# Nanobody design review: acyl carrier protein

## The starting design

The starting design is a 116-residue nanobody, modelled against a largely helical patch of acyl carrier protein. Nothing described here has been made or tested: structures and binding effects alike are computed.

Target: MSNSNGEAQVREVLSTFHKDLVNLPADVDLIDSRLINSLAFISFMQDLIDASGREPDLDAVPIAKLRTIEGLVEIFFGSDEPVAQGAE

Starting nanobody: QVQLVESGGGLVQPGGRLRLSCAASGFAFRSFLMQWYRQSPGTERELVAAILSSGTFKDYGDSVKGRFTISRDNAKTTVYLEMNSLKPEDTATYYCSARKNGIDYWGRGTQVTVSS

Structure prediction before any mutation:
């Protein structure tokens, strides 16, 4: 359900790349659908690091989780180890 | 003020190697995505390699995968591009780039020429 603040933040960052992508279902593959090209993907990852304040080990994350909104929410804004929670 | 200064370019024969460096100053280097782009006359800039602020995730353009390696040294505020098995098609001006909060900054570039 229910990391709605994290999902809103992922969608906000995504909207700076493509406005039309912000309304996608959270489980659509952003790369295979050609909605984000490979050149934009690493910049998108950096922008999520900046927005979340987290530095997850992306080499240790299943790649499928990095390619969907719901996976990105879990990785960057999941409740397990939120940097923002620790700071506030 | 963000400053990025590339070095290490030059003339090299096909099959050779070069190491580019980009010395960064005027910003919190550790927190920035660092990238290398290149551009030949009459073409668009193309991404060559990128390394996240964390240093744990790297990506490469398809034409250079397996031949080029990006790395960063946060203590020296420097990003590197190790280029191996160079081809004439790698001839270009190579630019260092830094990104944070959606904003890109660029160096002035260094020329790499691969020719017999």
């Amino acid at each position: 359900m229910s990391n709605s603040n994290g999902e809103a933040q992922v969608r906000e960052v995504l909207s700076t790349f493509h406005k039309d992508l912000v309304n996608l279902p959270a489980d659509v593959d952003l790369i295979d659908s050609r909605l984000i090209n490979s050149l934009a993907f690493i910049s998108f990852m950096q922008d999520l690091i900046d927005a979340s304040g987290r530095e997850p080990d992306l080499d240790a994350v299943p790649i499928a989780k990095l390619r969907t909104i719901e996976g990105l929410v879990e990785i960057f804004f999941g409740s397990d180890e939120p940097v923002a929670q620790g700071a506030e | 003020q963000v400053q990025l200064v590339e070095s290490g370019g030059g003339l090299v024969q096909p099959g050779g190697r070069l190491r580019l460096s980009c010395a960064a100053s005027g910003f919190a280097f550790r927190s920035f995505l660092m990238q290398w782009y290149r551009q030949s006359p009459g073409t668009e800039r193309e991404l060559v390699a990128a390394i996240l602020s964390s240093g744990t995730f790297k990506d490469y353009g398809d034409s250079v995968k397996g031949r080029f390696t990006i790395s960063r040294d946060n203590a020296k505020t420097t990003v590197y591009l190790e280029m191996n098995s160079l081809k004439p098609e790698d001839t270009a001006t190579y630019y260092c780039s830094a990104r944070k909060n959606g904003i890109d900054y660029w160096g002035r570039g260094t020329q790499v020429t691969v020719s017999s």

Numbering runs sequentially along each chain, without an antibody scheme.

The binder's Leu33 in CDR1 and Ala50, Leu52, Phe57 and Asp59 in CDR2 surround target Ile42, while framework Leu47 rests against target Leu39. Binder Ser53 hydrogen-bonds to target Gln46. In CDR3, Arg99 and Lys100 form salt bridges with target Asp47 and Asp50, respectively. Each variant is built on the incumbent, the best design so far, and compared with it.

## Q35E and S53A

In silico, Q35E with S53A should leave affinity about the same. Binder Gln35, in CDR1, only grazes target Ser43, whereas glutamate hydrogen-bonds to it. Ala53 lacks the serine hydroxyl and gives up the bonding to target Gln46. The effects may cancel, or both may be small. Neither edit is kept.

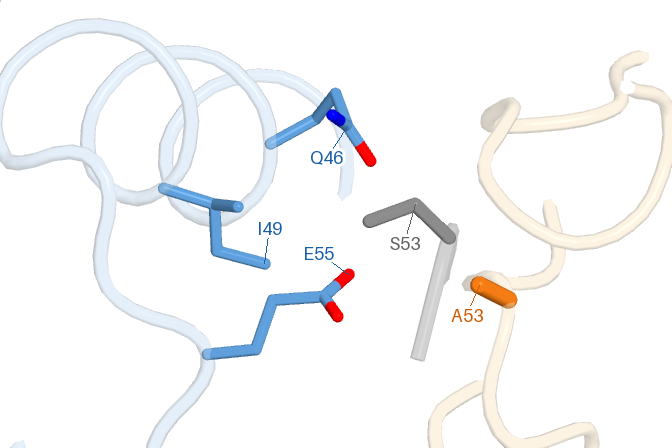
S53A near target Gln46, Ile49 and Glu55, with the old side chain gray, the new one orange and target residues blue. Dashes in these pictures mark polar contacts in a single prediction; some don't hold up in repeat predictions, and the text doesn't count them.

## G102R

Benchmarked against the incumbent, G102R ranks higher for predicted binding. The binder's CDR3 glycine hardly reaches target Asp47. Arginine lies against that residue and extends to a salt bridge with target Glu12. A long, positive side chain plausibly suits this acidic area, where glycine has nothing to offer. The variant becomes the incumbent.

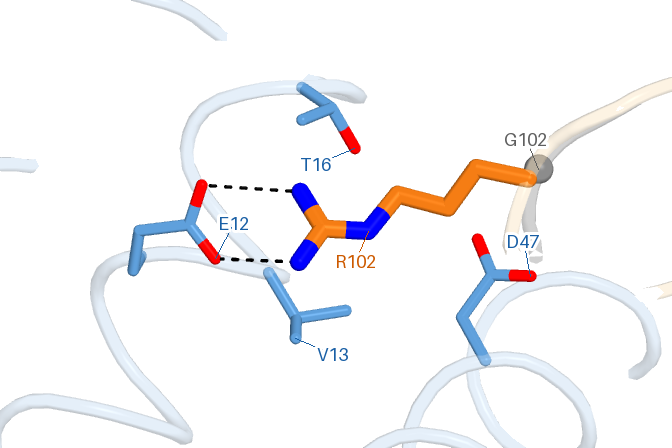
G102R with target Glu12, Val13, Thr16 and Asp47.

## L52R, D59K and N101Q

The flag on L52R, D59K and N101Q is a large predicted affinity loss. In the incumbent, Leu52 covers target Ile42, Met45, Gln46 and Ile49, binder Asp59 hydrogen-bonds to target Ser38, and Asn101 makes a backbone hydrogen bond with target Asp50. The variant cannot be placed reliably. Positive charges in a mostly nonpolar patch are a plausible cause, but no edit is isolated. All are dropped.

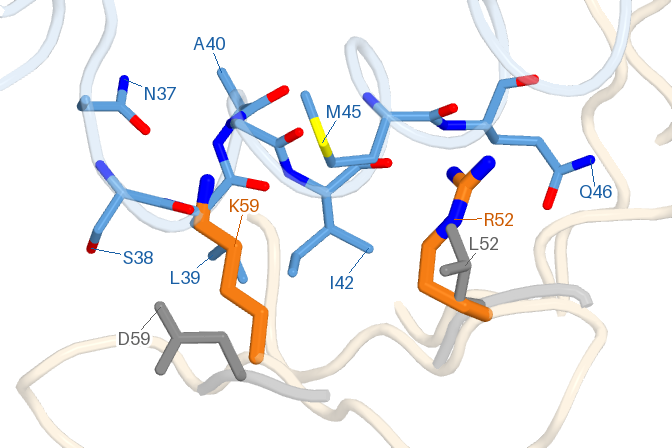
L52R and D59K, laid onto the earlier design's pose, near target Ser38, Leu39, Ile42, Met45 and Gln46.

## R99I

With R99I, predicted binding deteriorates sharply relative to the incumbent. Isoleucine cannot replace the salt bridge to target Asp47 and merely brushes target Gln46. Binder Arg102 also loses its contacts with target Glu12 and Asp47, which suggests that Arg99 helps position the rest of CDR3. Arg99 stays.

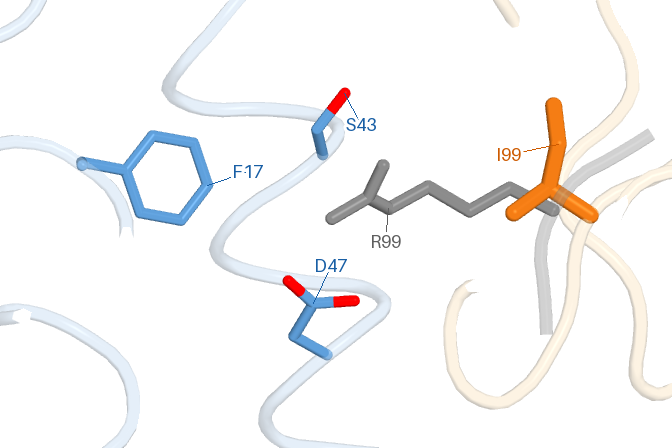
R99I with target Phe17, Ser43 and Asp47.

## S31D, F32T and L33R

The computed outcome of S31D, F32T and L33R is a large loss of binding. In the incumbent's CDR1, Ser31 makes a backbone hydrogen bond with target Gln46, Phe32 grazes that residue, and Leu33 sits against it and target Ser43. No dependable binding geometry emerges for the variant. Arginine may fit poorly in the leucine's place, though any of the edits could contribute. None is kept.

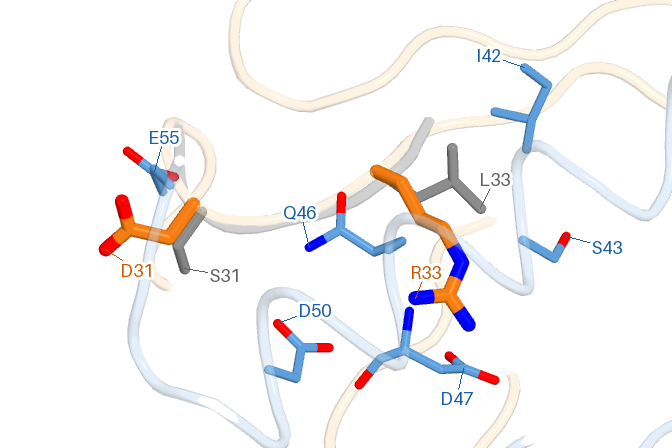
L33R and S31D, laid onto the earlier design's pose, near target Ser43, Gln46, Asp47 and Glu55.

## L52I and T56P

In silico, L52I with T56P should not appreciably alter affinity. Ile52 retains contact with target Met45, Gln46 and Ile49, though not Ile42. Pro56 still touches target Asp59 but lacks threonine's hydrogen bond to it. CDR2 seems to tolerate a similar-sized hydrophobe at 52 and the loss of that bond. The incumbent stands.

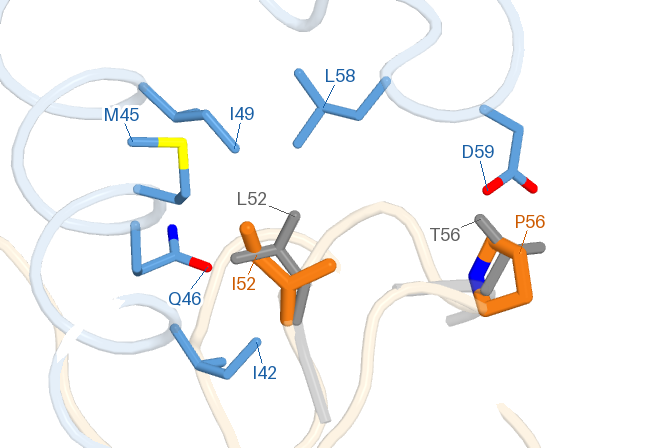
L52I and T56P with target Ile42, Met45, Gln46, Ile49 and Asp59.

## R99S

Against the incumbent, R99S ranks far lower for predicted binding. Serine has neither the reach nor the charge for a salt bridge to target Asp47, and the model finds no convincing placement for the binder. A small polar residue thus appears no more able than isoleucine to stand in for arginine. The edit is discarded.

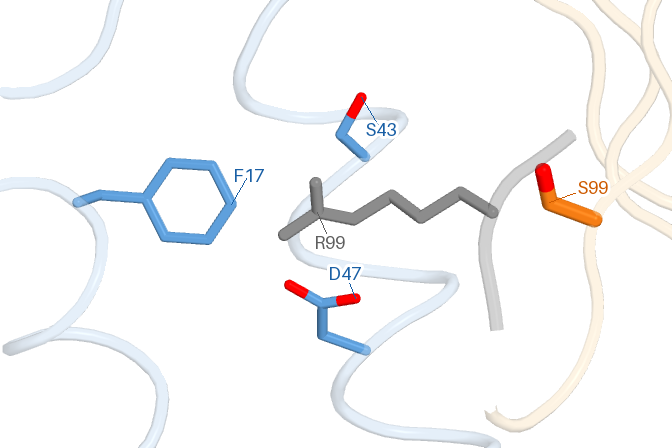
R99S with target Phe17, Ser43 and Asp47.

## T56S, R99Y and R102G

T56S, R99Y and R102G together are flagged for a predicted affinity loss. Tyr99 lies against target Ser43 and Asp47 and hydrogen-bonds to the latter, which may partly replace the salt bridge. Gly102 gives up the pairing with target Glu12, and Ser56 loses the hydrogen bond to target Asp59. Removing the CDR3 charges is the likeliest explanation, although the edits are not separated. The set is dropped.

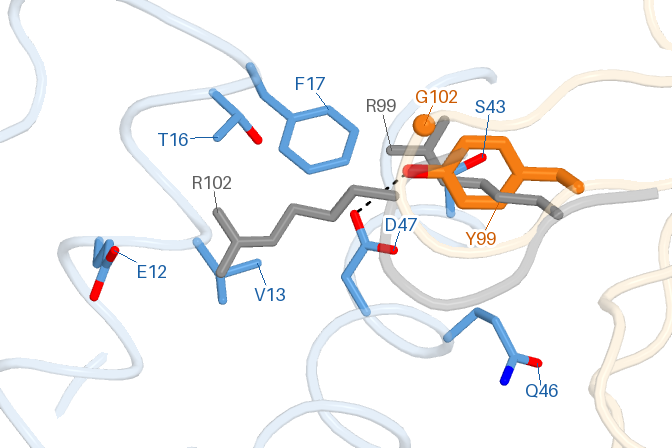
R99Y and R102G with target Glu12, Ser43 and Asp47.

## T56S and D104N

With T56S and D104N, predicted binding improves on the incumbent. Ser56 keeps only a glancing contact with target Asp59, and binder position 104, in CDR3, has no lasting target contact before or after. The binder's own Asp59 gains a hydrogen bond to the backbone of target Leu39.

The edited residues' contacts do not explain the gain. Removing a negative charge may help against an acidic target, but neither edit can be credited alone. Both carry forward in the new incumbent.

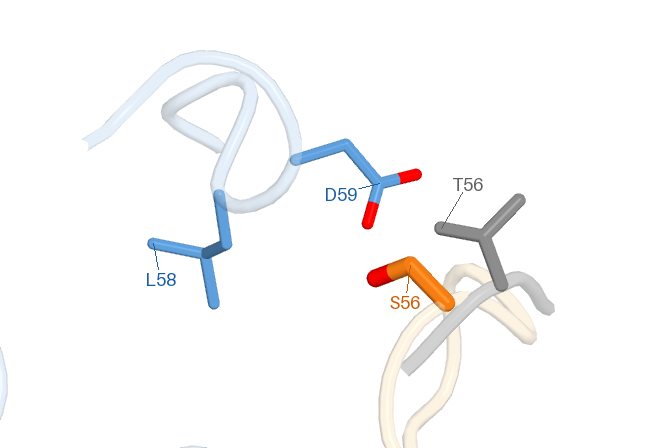
T56S with target Leu58 and Asp59.

## L52Y

The predicted outcome of L52Y is a large loss of binding. Tyrosine keeps contact with target Gln46 and Ile49 but loses Ile42 and Met45, and neighboring binder Ser53 no longer bonds to Gln46. Since isoleucine is tolerated here, the bulky ring probably disturbs how CDR2 seats against the helix. Leu52 stays.

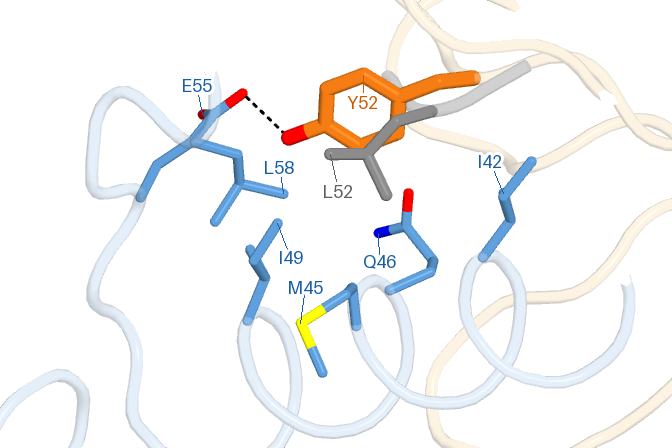
L52Y with target Ile42, Met45, Gln46 and Ile49.

## A50G

In silico, A50G should lower affinity. The methyl group of binder Ala50 rests on target Ile42, whereas glycine only skims Ile42 and Leu39. Binder Asp59 also loses its bond to the target Leu39 backbone. Even this small side chain appears to fill useful space, and it is retained.

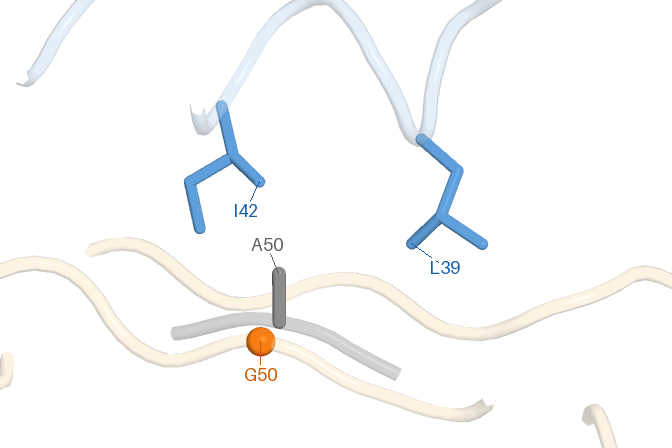
A50G with target Leu39 and Ile42.

## L33Y and S56T

Benchmarked against the incumbent, L33Y with S56T ranks far lower for predicted binding. The variant has no reliable docked position, so new contacts cannot be read. Threonine at 56 is compatible with earlier incumbents, which points toward Tyr33: its ring may crowd target Ser43 and Gln46, where leucine fits. Neither edit is kept.

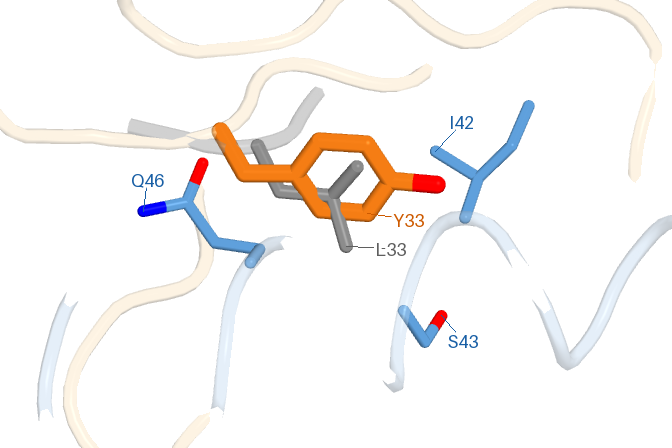
L33Y, with target Ile42, Ser43 and Gln46.

## S31R and F57L

The flag on S31R with F57L is little or no predicted change in affinity. Arg31 trades the backbone hydrogen bond with target Gln46 for a salt bridge to Glu55, in a target loop. Leu57 keeps phenylalanine's contacts with target Ile42 and Leu58 but misses Leu66. An added salt bridge evidently does not guarantee a net gain, and the incumbent stands.

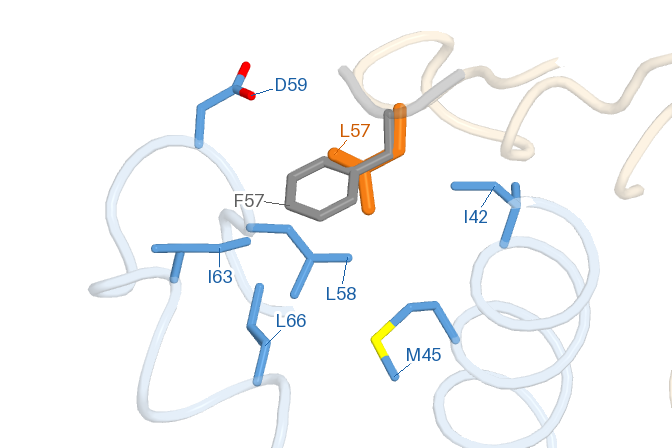
F57L with target Ile42, Leu58 and Leu66.

## R102H

With R102H, predicted binding deteriorates relative to the incumbent. Histidine contacts target Val13 and hydrogen-bonds to target Asp47, but the salt bridge to Glu12 disappears. Because histidine is shorter and mostly neutral, this supports the view that reach and charge make arginine useful here. Arg102 stays.

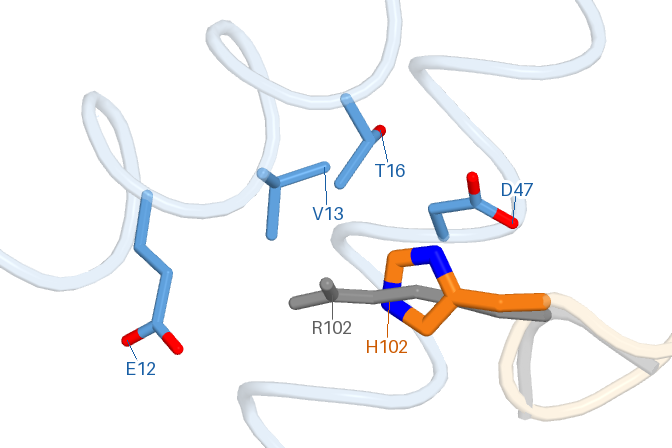
R102H with target Glu12, Val13 and Asp47.

## F57S

The computed outcome of F57S is no real change in binding. Phenylalanine lies against target Ile42, Leu58 and Leu66, while serine scarcely reaches Ile42. Despite its contacts, the ring seems to contribute little overall, consistent with the leucine variant. The edit is not adopted.

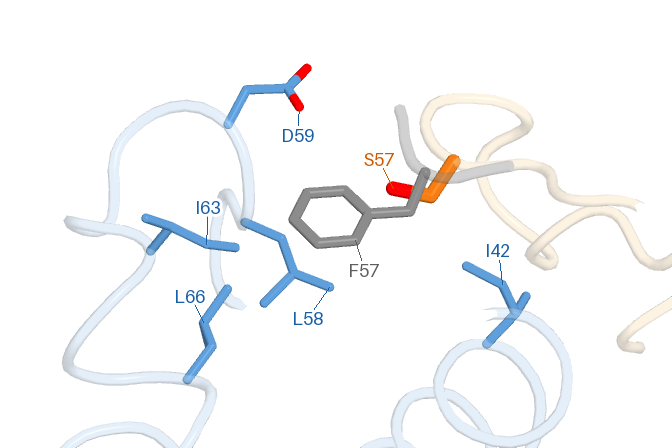
F57S with target Ile42, Leu58 and Leu66.

## S31Q and D59Y

In silico, S31Q with D59Y should lower affinity. Gln31 preserves the backbone hydrogen bond with target Gln46. Tyr59 still covers target Ser38, Leu39 and Ile42 but loses aspartate's hydrogen bonds to Ser38 and the Leu39 backbone. Binder Gln35 also loses the bond it makes to target Ser43 in the incumbent. These polar losses make D59Y the likelier cause, though it is not isolated. Both edits are dropped.

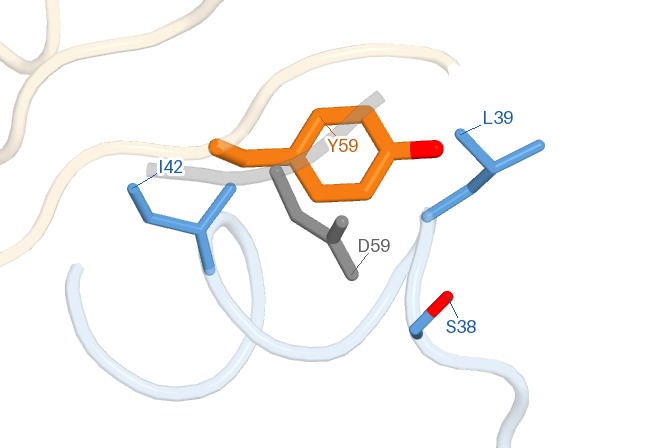
D59Y with target Ser38, Leu39 and Ile42.

## F32Y, S53G and F57H

Against the incumbent, the F32Y, S53G and F57H variant ranks higher for predicted binding. Tyr32 grazes target Gln46 just as phenylalanine does, and Gly53 gives up serine's bonding to it. His57 leaves target Ile42 and Leu66, stays against Leu58 and hydrogen-bonds to target Asp59.

Elsewhere, binder Arg30 gains a salt bridge to target Glu55, and Leu33 a backbone hydrogen bond with Gln46. Histidine's polar ring may suit the nearby carboxylate, and glycine may let the loop resettle, but the gain belongs to the set. All three edits enter the new incumbent.

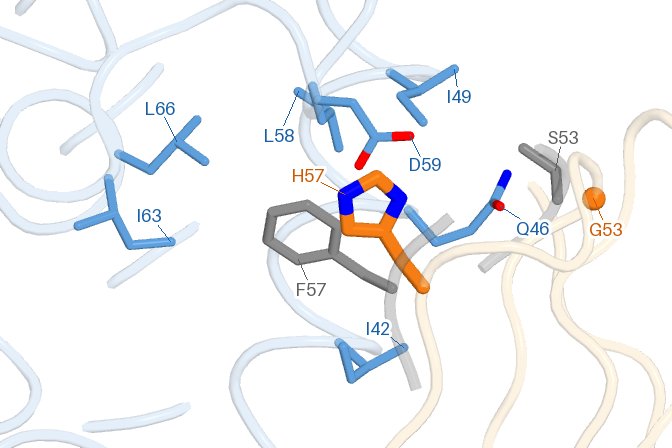
F57H and S53G with target Ile42, Gln46, Leu58 and Asp59.

## D59E

D59E is flagged for a predicted affinity loss. Binder Asp59 hydrogen-bonds to target Ser38 and sits against Leu39 and Ile42; glutamate keeps only the Ile42 contact. Binder Gln35 again loses its bond to target Ser43. With charge unchanged, the extra methylene probably carries the carboxylate out of position. Aspartate stays.

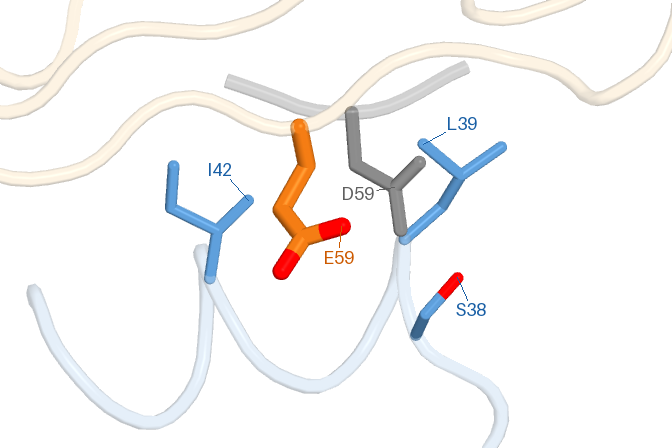
D59E with target Ser38, Leu39 and Ile42.

## The resulting design

The best design overall carries F32Y, S53G, T56S, F57H, G102R and D104N. It ranks far above the start for predicted binding, with moderate confidence in the modelled interface.

Final nanobody: QVQLVESGGGLVQPGGRLRLSCAASGFAFRSYLMQWYRQSPGTERELVAAILGSGSHKDYGDSVKGRFTISRDNAKTTVYLEMNSLKPEDTATYYCSARKNRINYWGRGTQVTVSS

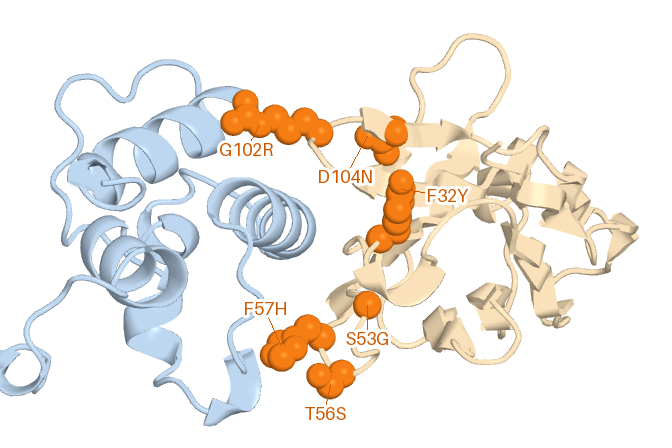
The whole final complex, with the target pale blue, the binder pale orange and side chains that differ from the start as orange spheres.

## What this target wants

The predictions favor positive charge in CDR3, facing the target's acids. Arginine is preferred at binder position 99, paired with target Asp47, and at 102, reaching target Glu12. Binder Lys100 pairs with target Asp50, although it is never varied.

Around target Ile42, Ser43 and Gln46, they favor modest aliphatic side chains on the binder: leucine at 33, alanine at 50, and leucine or isoleucine at 52. At binder position 59, aspartate appears to have the length and chemistry needed to hydrogen-bond to target Ser38.

Binder positions 53, 56 and 57 look more permissive. Gly53, Ser56 and His57, like Tyr32 and Asn104, are supported only as parts of combinations.

The predictions argue against removing either CDR3 arginine, emptying position 50, lengthening the side chain at 59, or putting tyrosine at 52. Tyrosine at 33 and arginine at 33 or 52 also look risky, though each appears only alongside other edits.